# Designing a minibinder against malate dehydrogenase

The surface our binder covers is a mostly helical patch of malate dehydrogenase from Nitrobacteraceae, where leucines and phenylalanines lie among charged side chains. The binder, 63 residues long, lays two helices across it, joined by a loop. All the structures and binding effects we will discuss are computed, and none has been tested by experiment.

The target, possibly one domain of the enzyme: MSLSSPDNAVDQIVALCRRFPLFAERLRSRQQHRAPFEIKDEYDVQDLLHAILKLHFDDVRPEEHTPSYAGSSSRVDFHLPKERVVVEAKMTRASLGQKEVANQLIIDANRYRTVPGVETLICLVYDPEKRCQNPTALERDVEASGAQLCVKAVVCPQGL

The starting binder: MTEEEKRELRETLKDIIEIMKEIMRELGLDTEQDRKNLASAVAALIKLFLRMIKRAEEEEEEQ

Predicted structure:
């Protein structure tokens, strides 16, 4: 059964991810008399996303360790257990472009397929320099990798 | 802490709060629970701002 609801948590998180560049720009363009706050790496992306998620969701668990199918643990960026969602955030840079990001996220999707209590993986790819030449293809490749796990991928910004 | 450092911290905290309020407005979050969530969200964002301030100070020293 395929249902799309604007009220469900997955749609809400995807919408927040699409707006991430707007939120990042507000940090950058704060009062001109002071040093700009720039998002420079994926840790900055994670911290801003954490704050945004806490505005709407009660139980957001950053950097949670999950068991892997090979007996070692992996650290997720965020786990929302009530919503049965995991969120991963990446930021492109000169040494980490579209192909490398897609490969990392496909590996993540394979790992989360076996984690109990996770139904959806949401991937945010923050691409402020527009290093992804075909962001829609990145989204589709990552989304196709989930098999029984629902995977949503948001490469942003797109267009302008 | 010097008076200048206290003033800079207070202005940074004001910036954090105003940014989060703007985000709340864009998301349509204006209930009493949403206002309680603001404090938790601000606390989470302070970590980011402290790192950005430290990074900016290091860049000035390198110049």
């Amino acid at each position: 059964m395929s249902l799309s609801s604007p009220d469900n948590a997955v749609d809400q998180i995807v919408a927040l991810c699409r707006r991430f560049p707007l939120f990042a720009e507000r940090l950058r363009s704060r009062q001109q008399h002071r040093a700009p706050f720039e998002i420079k790496d994926e840790y900055d992306v994670q911290d801003l996303l954490h704050a945004i998620l806490k505005l709407h969701f009660d139980d957001v668990r950053p950097e949670e360790h999950t068991p892997s199918y090979a007996g070692s643990s992996s650290r997720v960026d965020f786990h929302l257990p009530k919503e049965r969602v995991v969120v991963e955030a990446k930021m492109t840079r000169a040494s980490l472009g579209q192909k490398e990001v897609a490969n990392q996220l496909i590996i993540d999707a394979n790992r989360y397929r076996t984690v109990p209590g996770v139904e959806t993986l949401i991937c945010l790819v923050y691409d402020p320099e527009k290093r992804c030449q075909n962001p829609t293809a990145l989204e589709r490749d990552v989304e196709a990798s989930g098999a029984q796990l629902c995977v949503k991928a948001v490469v942003c910004p797109q267009g302008l | 802490m010097t008076e200048e450092e206290k003033r800079e911290l207070r202005e940074t905290l004001k910036d954090i709060i105003e940014i989060m309020k703007e985000i709340m407005r864009e998301l349509g979050l204006d209930t009493e629970q949403d206002r309680k969530n603001l404090a938790s969200a601000v606390a989470a964002l302070i970590k980011l701002f402290l790192r950005m301030i430290k990074r900016a100070e290091e860049e000035e020293e390198e110049q």

Each round mutates the best design so far, which we call the reference.

1. Should the binder carry Glu11Gln/Met20Leu/Arg55Lys, its predicted affinity falls. Arg55, on the second helix, forms a salt bridge with target Asp44 and a hydrogen bond to the backbone of target Glu38. Lysine keeps the charge but neither contact, suggesting that arginine's reach and branched tip matter. Leu20 also loses target Ala51, so the blame may be shared.

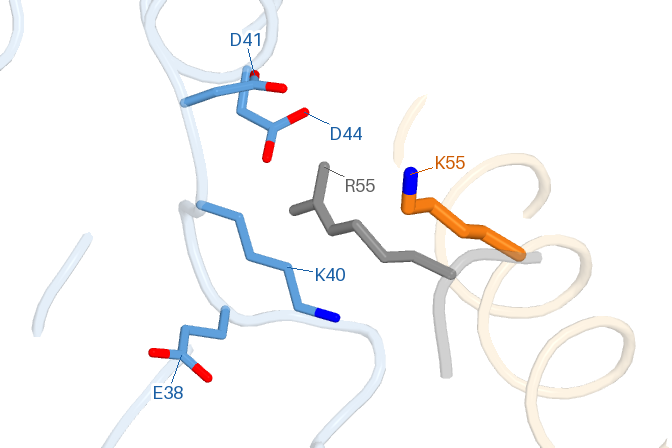
Arg55Lys near target Glu38, Lys40 and Asp44, with the old side chain gray, the new one orange and target residues blue. Throughout, dashed lines are the polar contacts of just the one model drawn; the discussion ignores those that don't recur across predictions.

2. Glu11Thr/Phe49Leu/Arg55Phe is expected to lower affinity. Phenylalanine cannot replace the polar bonds of Arg55 and finds no lasting partner. The smaller Leu49 still meets target Phe37 but no longer reaches target Leu27. The starting design remains our reference.

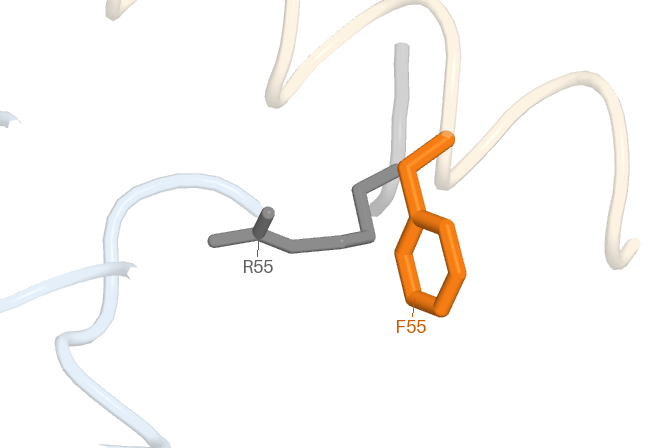
Arg55Phe, with the old binder laid onto the new pose and no target residue close enough to draw.

3. We change the binder by Glu11Val/Met20Leu/Ala44Val, and what follows is a predicted gain in binding. On the second helix, Val44 keeps alanine's contacts with target His50 and Ala51 and adds Lys54, although binder Ser40 loses its hydrogen bond to that lysine. Val11 settles against target Arg34, while Leu20 again gives up target Ala51. The added packing plausibly outweighs the losses, and all three mutations go forward.

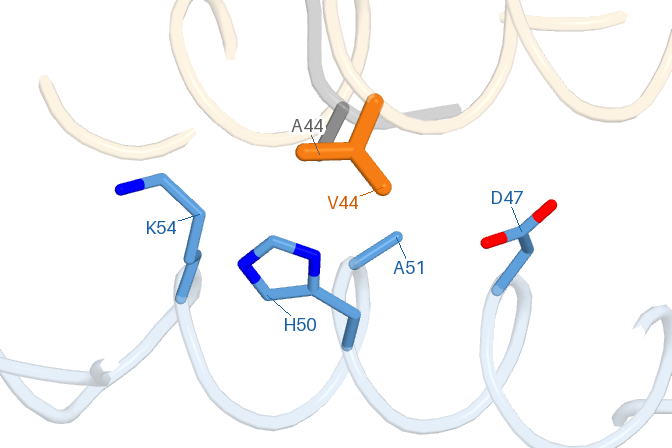
Ala44Val beside target Asp47, His50, Ala51 and Lys54.

4. Leu48Asn is predicted to be highly detrimental relative to the reference. Binder Leu48, on the second helix, rests against target Asp44, Asp47 and Leu48. With asparagine, the binder cannot be placed reliably, so we have no new contacts to read. Presumably a polar amide is a poor substitute where hydrocarbon fills the space.

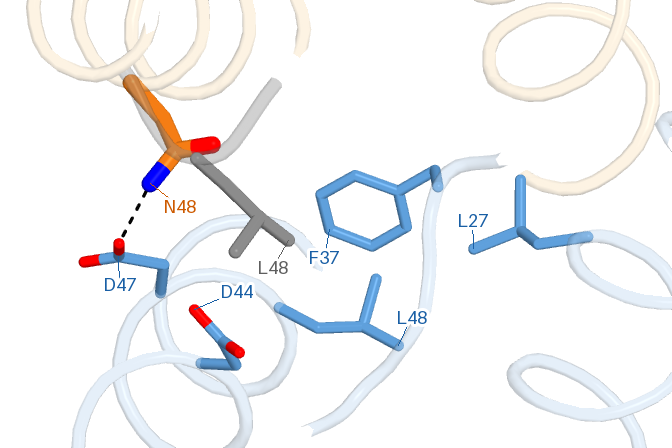
Leu48Asn among target Leu27, Phe37, Asp44, Asp47 and Leu48.

5. In the models, Ile23Thr/Thr31Leu/Ala41Ser appears to boost binding. The hydroxyl of Ser41 adds a hydrogen bond to the backbone of target Ala51. On the first helix, Thr23 keeps target Phe23 but trades Ile52 and Leu55 for Arg19. Loop position 31 has no stable contact before or after. The whole binder shifts, bringing its Ile16 against target Arg26 and Leu27, so we cannot credit any single mutation. This becomes the reference.

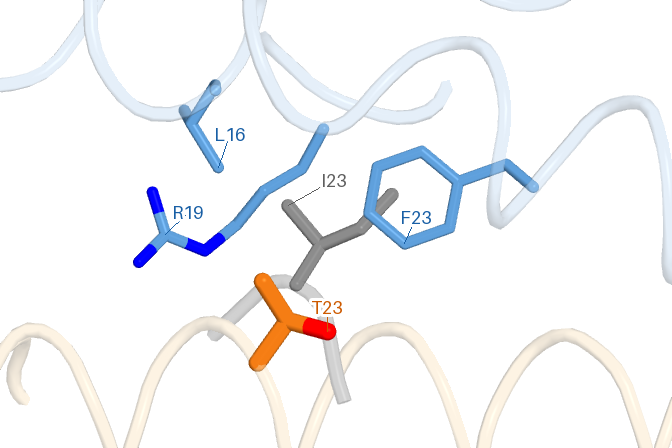
Ile23Thr near target Leu16, Arg19 and Phe23, with the old binder laid onto the new pose.

6. The Leu9Ile/Gly28Asn/Leu48Ala variant is predicted to engage the target less strongly than the reference does. Ala48 touches only target Asp47, giving up Asp44 and Leu48, and Ile9 loses target Phe37. Loop position 28 stays out of contact. The pose shifts and new salt bridges form, apparently too little to repay the lost packing.

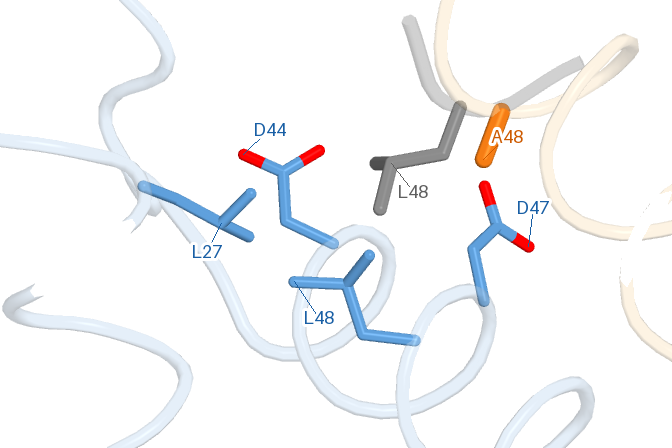
Leu48Ala facing target Leu27, Asp44, Asp47 and Leu48.

7. Should the binder carry Leu29Lys, its computed affinity drops. This loop leucine lies against target Gln12 and His56. Lysine hydrogen-bonds to that glutamine and reaches target Leu3, but leaves the histidine, and some first-helix packing disappears too. The new polar contact seems worth less than the leucine's fit.

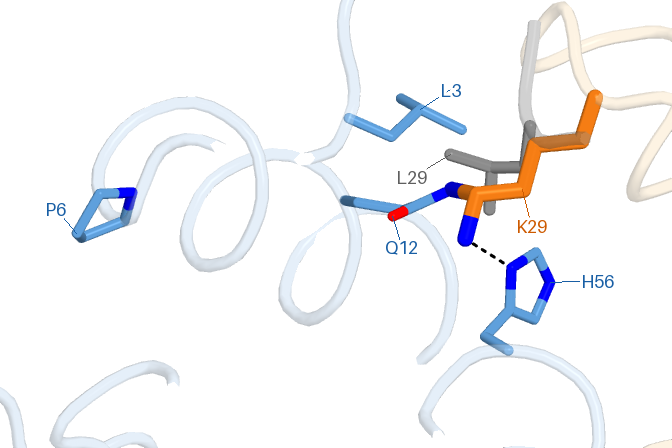
Leu29Lys near target Leu3, Pro6, Gln12 and His56.

8. Thr23Asp/Leu27Ile/Leu29Gln is expected to lower affinity sharply. Asp23 gains a salt bridge to target Arg19, but Ile27 loses target Ala15 and Gln29 loses target Gln12. Binder Leu20 also comes away from target Phe23 and Ile52. Looser packing, and the cost of placing a charge against a phenylalanine, may explain the fall.

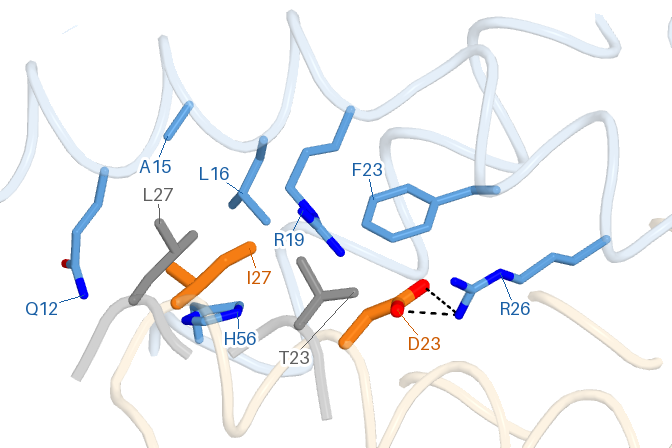
Leu27Ile and Thr23Asp near target Ala15, Leu16, Arg19 and Phe23.

9. We change the binder by Val44Leu/Lys47Leu/Met52Ile, and modeled binding suffers. Leu47 cannot keep lysine's salt bridge to target Asp47, and Leu44 trades that same aspartate for target Lys54. Where the long Met52 spans target Phe37, Glu38 and Ile39, isoleucine reaches only the first. Any of these losses could contribute.

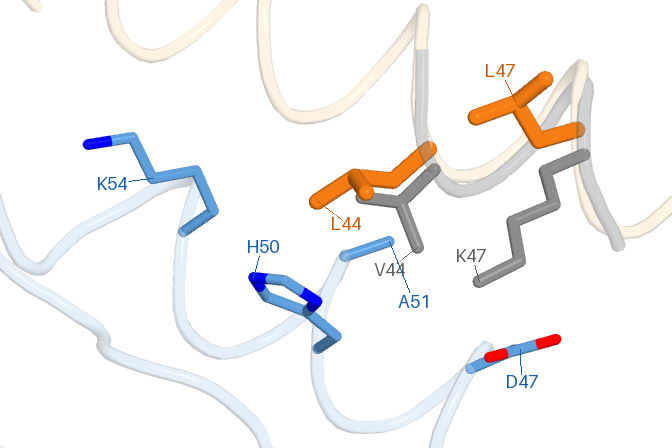
Val44Leu and Lys47Leu beside target Asp47, His50, Ala51 and Lys54.

10. Met24Gln/Leu48Ala/Phe49Val is predicted to be very damaging to binding. Met24, on the first helix, nestles among target Leu16, Ile52, Leu55 and His56, whereas glutamine keeps only Leu55, adding a hydrogen bond to its backbone. Ala48 loses target Asp44 and Leu48, and Val49 loses target Leu27. Thinning the hydrophobic faces of both helices is the likely cause.

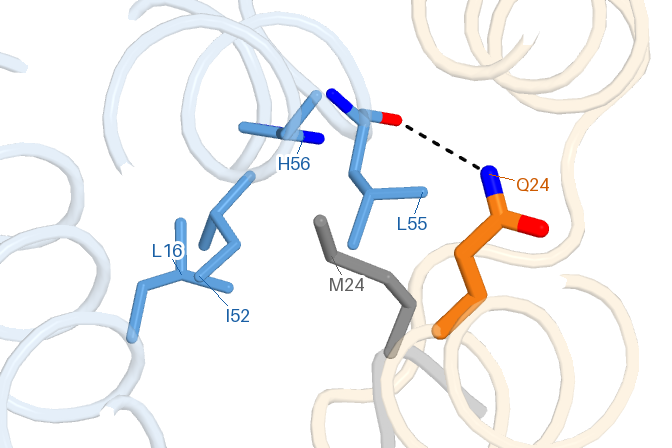
Met24Gln among target Leu16, Ile52, Leu55 and His56.

11. In the models, Asn37Ala appears to compromise binding. Asn37, early in the second helix, hydrogen-bonds to target Asp58. Alanine has no amide to offer and only grazes target Lys54. Binder Ser40 gains a hydrogen bond to that lysine, which does not seem to compensate.

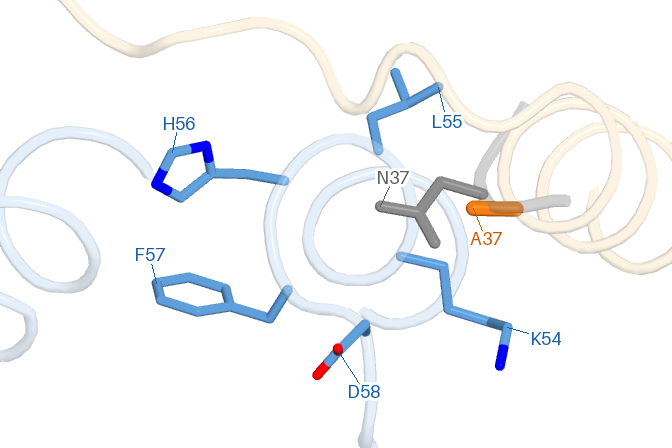
Asn37Ala beside target Lys54, Leu55, His56 and Asp58.

12. The Leu48Lys variant is predicted to engage the target far less strongly than the reference does. Lysine forms a salt bridge with target Asp47, but loses leucine's packing against target Asp44 and Leu48, and the pose shifts. Together with asparagine and alanine, this suggests that the site needs nonpolar bulk despite its acidic neighbors.

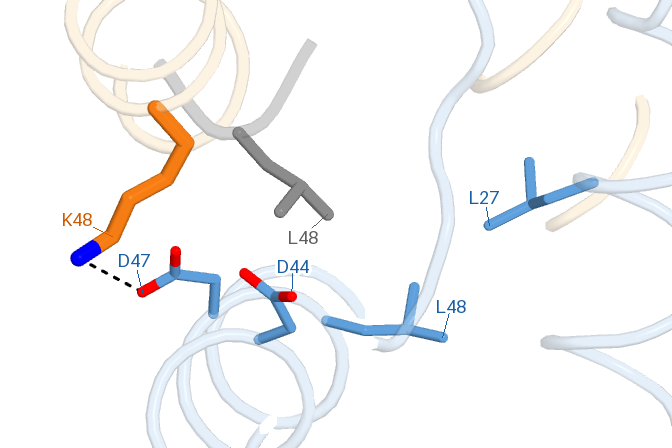
Leu48Lys facing target Leu27, Asp44, Asp47 and Leu48.

13. Should the binder carry Leu9Ala/Ile16Leu/Arg51Tyr, its predicted affinity declines. Arg51 bridges target Asp44 and Asp47 and hydrogen-bonds to the backbone of target Tyr43, while uncharged tyrosine merely brushes the first aspartate. Binder Lys47 loses its salt bridge as well. Ala9 scarcely reaches target Phe37, and Leu16 exchanges target Leu27 for Phe23. The arginine is our main suspect, though it is not changed alone.

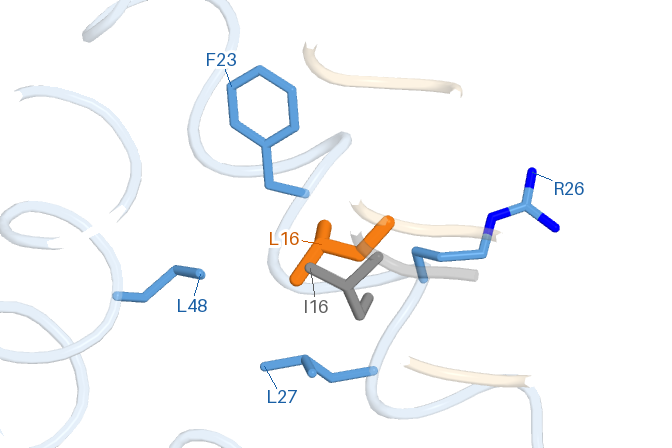
Ile16Leu near target Phe23, Arg26, Leu27 and Leu48.

14. Ile16Asp/Met24Ser/Leu27Glu is expected to reduce affinity greatly. In the reference, these first-helix residues cover a strip that includes target Leu27, Ile52, Leu55 and Leu16. The variant yields no trustworthy pose, probably because two acids and a small hydroxyl suit so greasy a surface poorly.

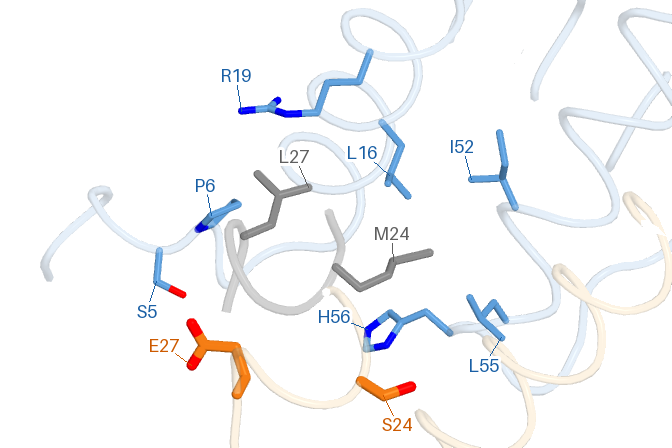
Met24Ser and Leu27Glu near target Leu16, Arg19, Ile52 and Leu55, with the variant laid onto the earlier design's pose.

15. We change the binder by Leu20Met, and predicted binding improves. This restores the starting residue, which touches the same target Phe23, Ile52 and Leu55 as leucine does. Elsewhere, binder Thr12 gains a hydrogen bond to target Arg30. Flexible methionine may fit better, but the local contacts do not explain the gain. We carry it forward.

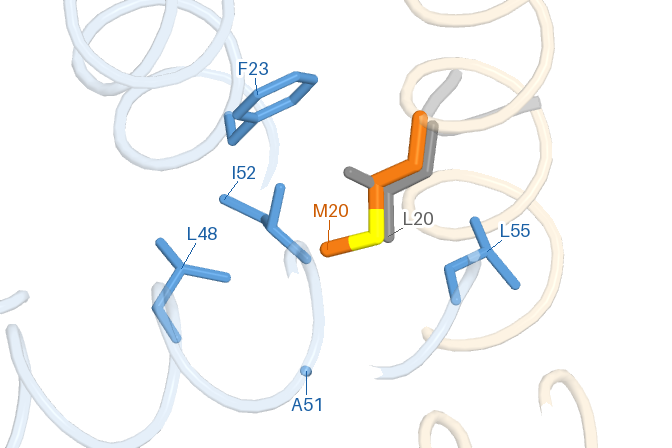
Leu20Met among target Phe23, Leu48, Ala51, Ile52 and Leu55.

16. Asn37Ala is predicted to be highly detrimental relative to this new reference. Here Asn37 hydrogen-bonds to the backbones of target Leu55 and His56 as well as to Asp58, while alanine again only skims target Lys54. Having more bonds to lose may explain why the penalty exceeds that of round 11.

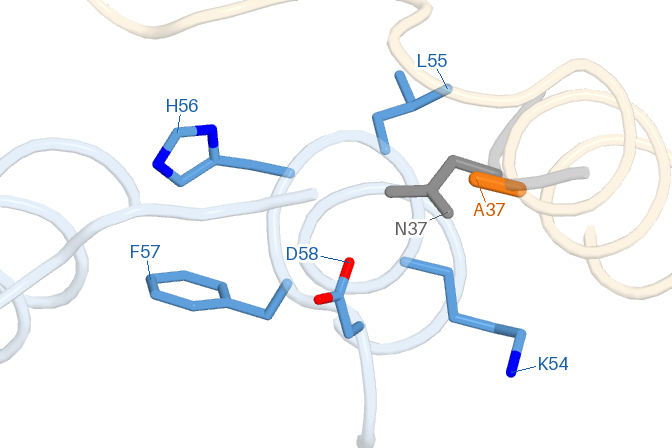
Asn37Ala alongside the target stretch from Lys54 to Asp58.

The best design is therefore the one from round 15. It differs from the start by Glu11Val/Ile23Thr/Thr31Leu/Ala41Ser/Ala44Val, has a confidently modeled interface, and is predicted to bind far better.

Its sequence: MTEEEKRELRVTLKDIIEIMKETMRELGLDLEQDRKNLASSVAVLIKLFLRMIKRAEEEEEEQ

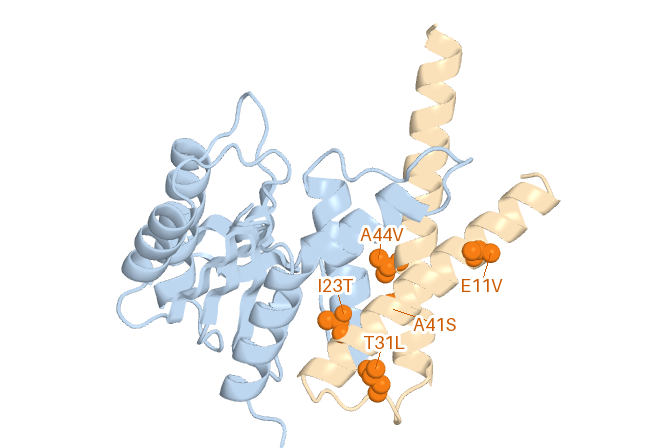
The final complex, with the target pale blue, the binder pale orange and side chains that differ from the start shown as orange spheres.

So what does this target want? The predictions favor a well-filled hydrophobic face on the binder. Single mutations support leucine at 48 and 29 and methionine at 20, while combined ones point to Ile16, Met24, Leu27, Phe49 and Met52. Valine at 44, serine at 41 and threonine at 23 belong to favorable combinations, though their separate contributions are unknown.

Around that face, the predictions favor well-placed polar groups: Asn37 for target Asp58 and the nearby backbone, and probably Lys47, Arg51 and Arg55 for target Asp44 and Asp47. They argue against replacing these residues, shrinking the large hydrophobic side chains, or giving up close packing for a new salt bridge or hydrogen bond, above all at binder position 48.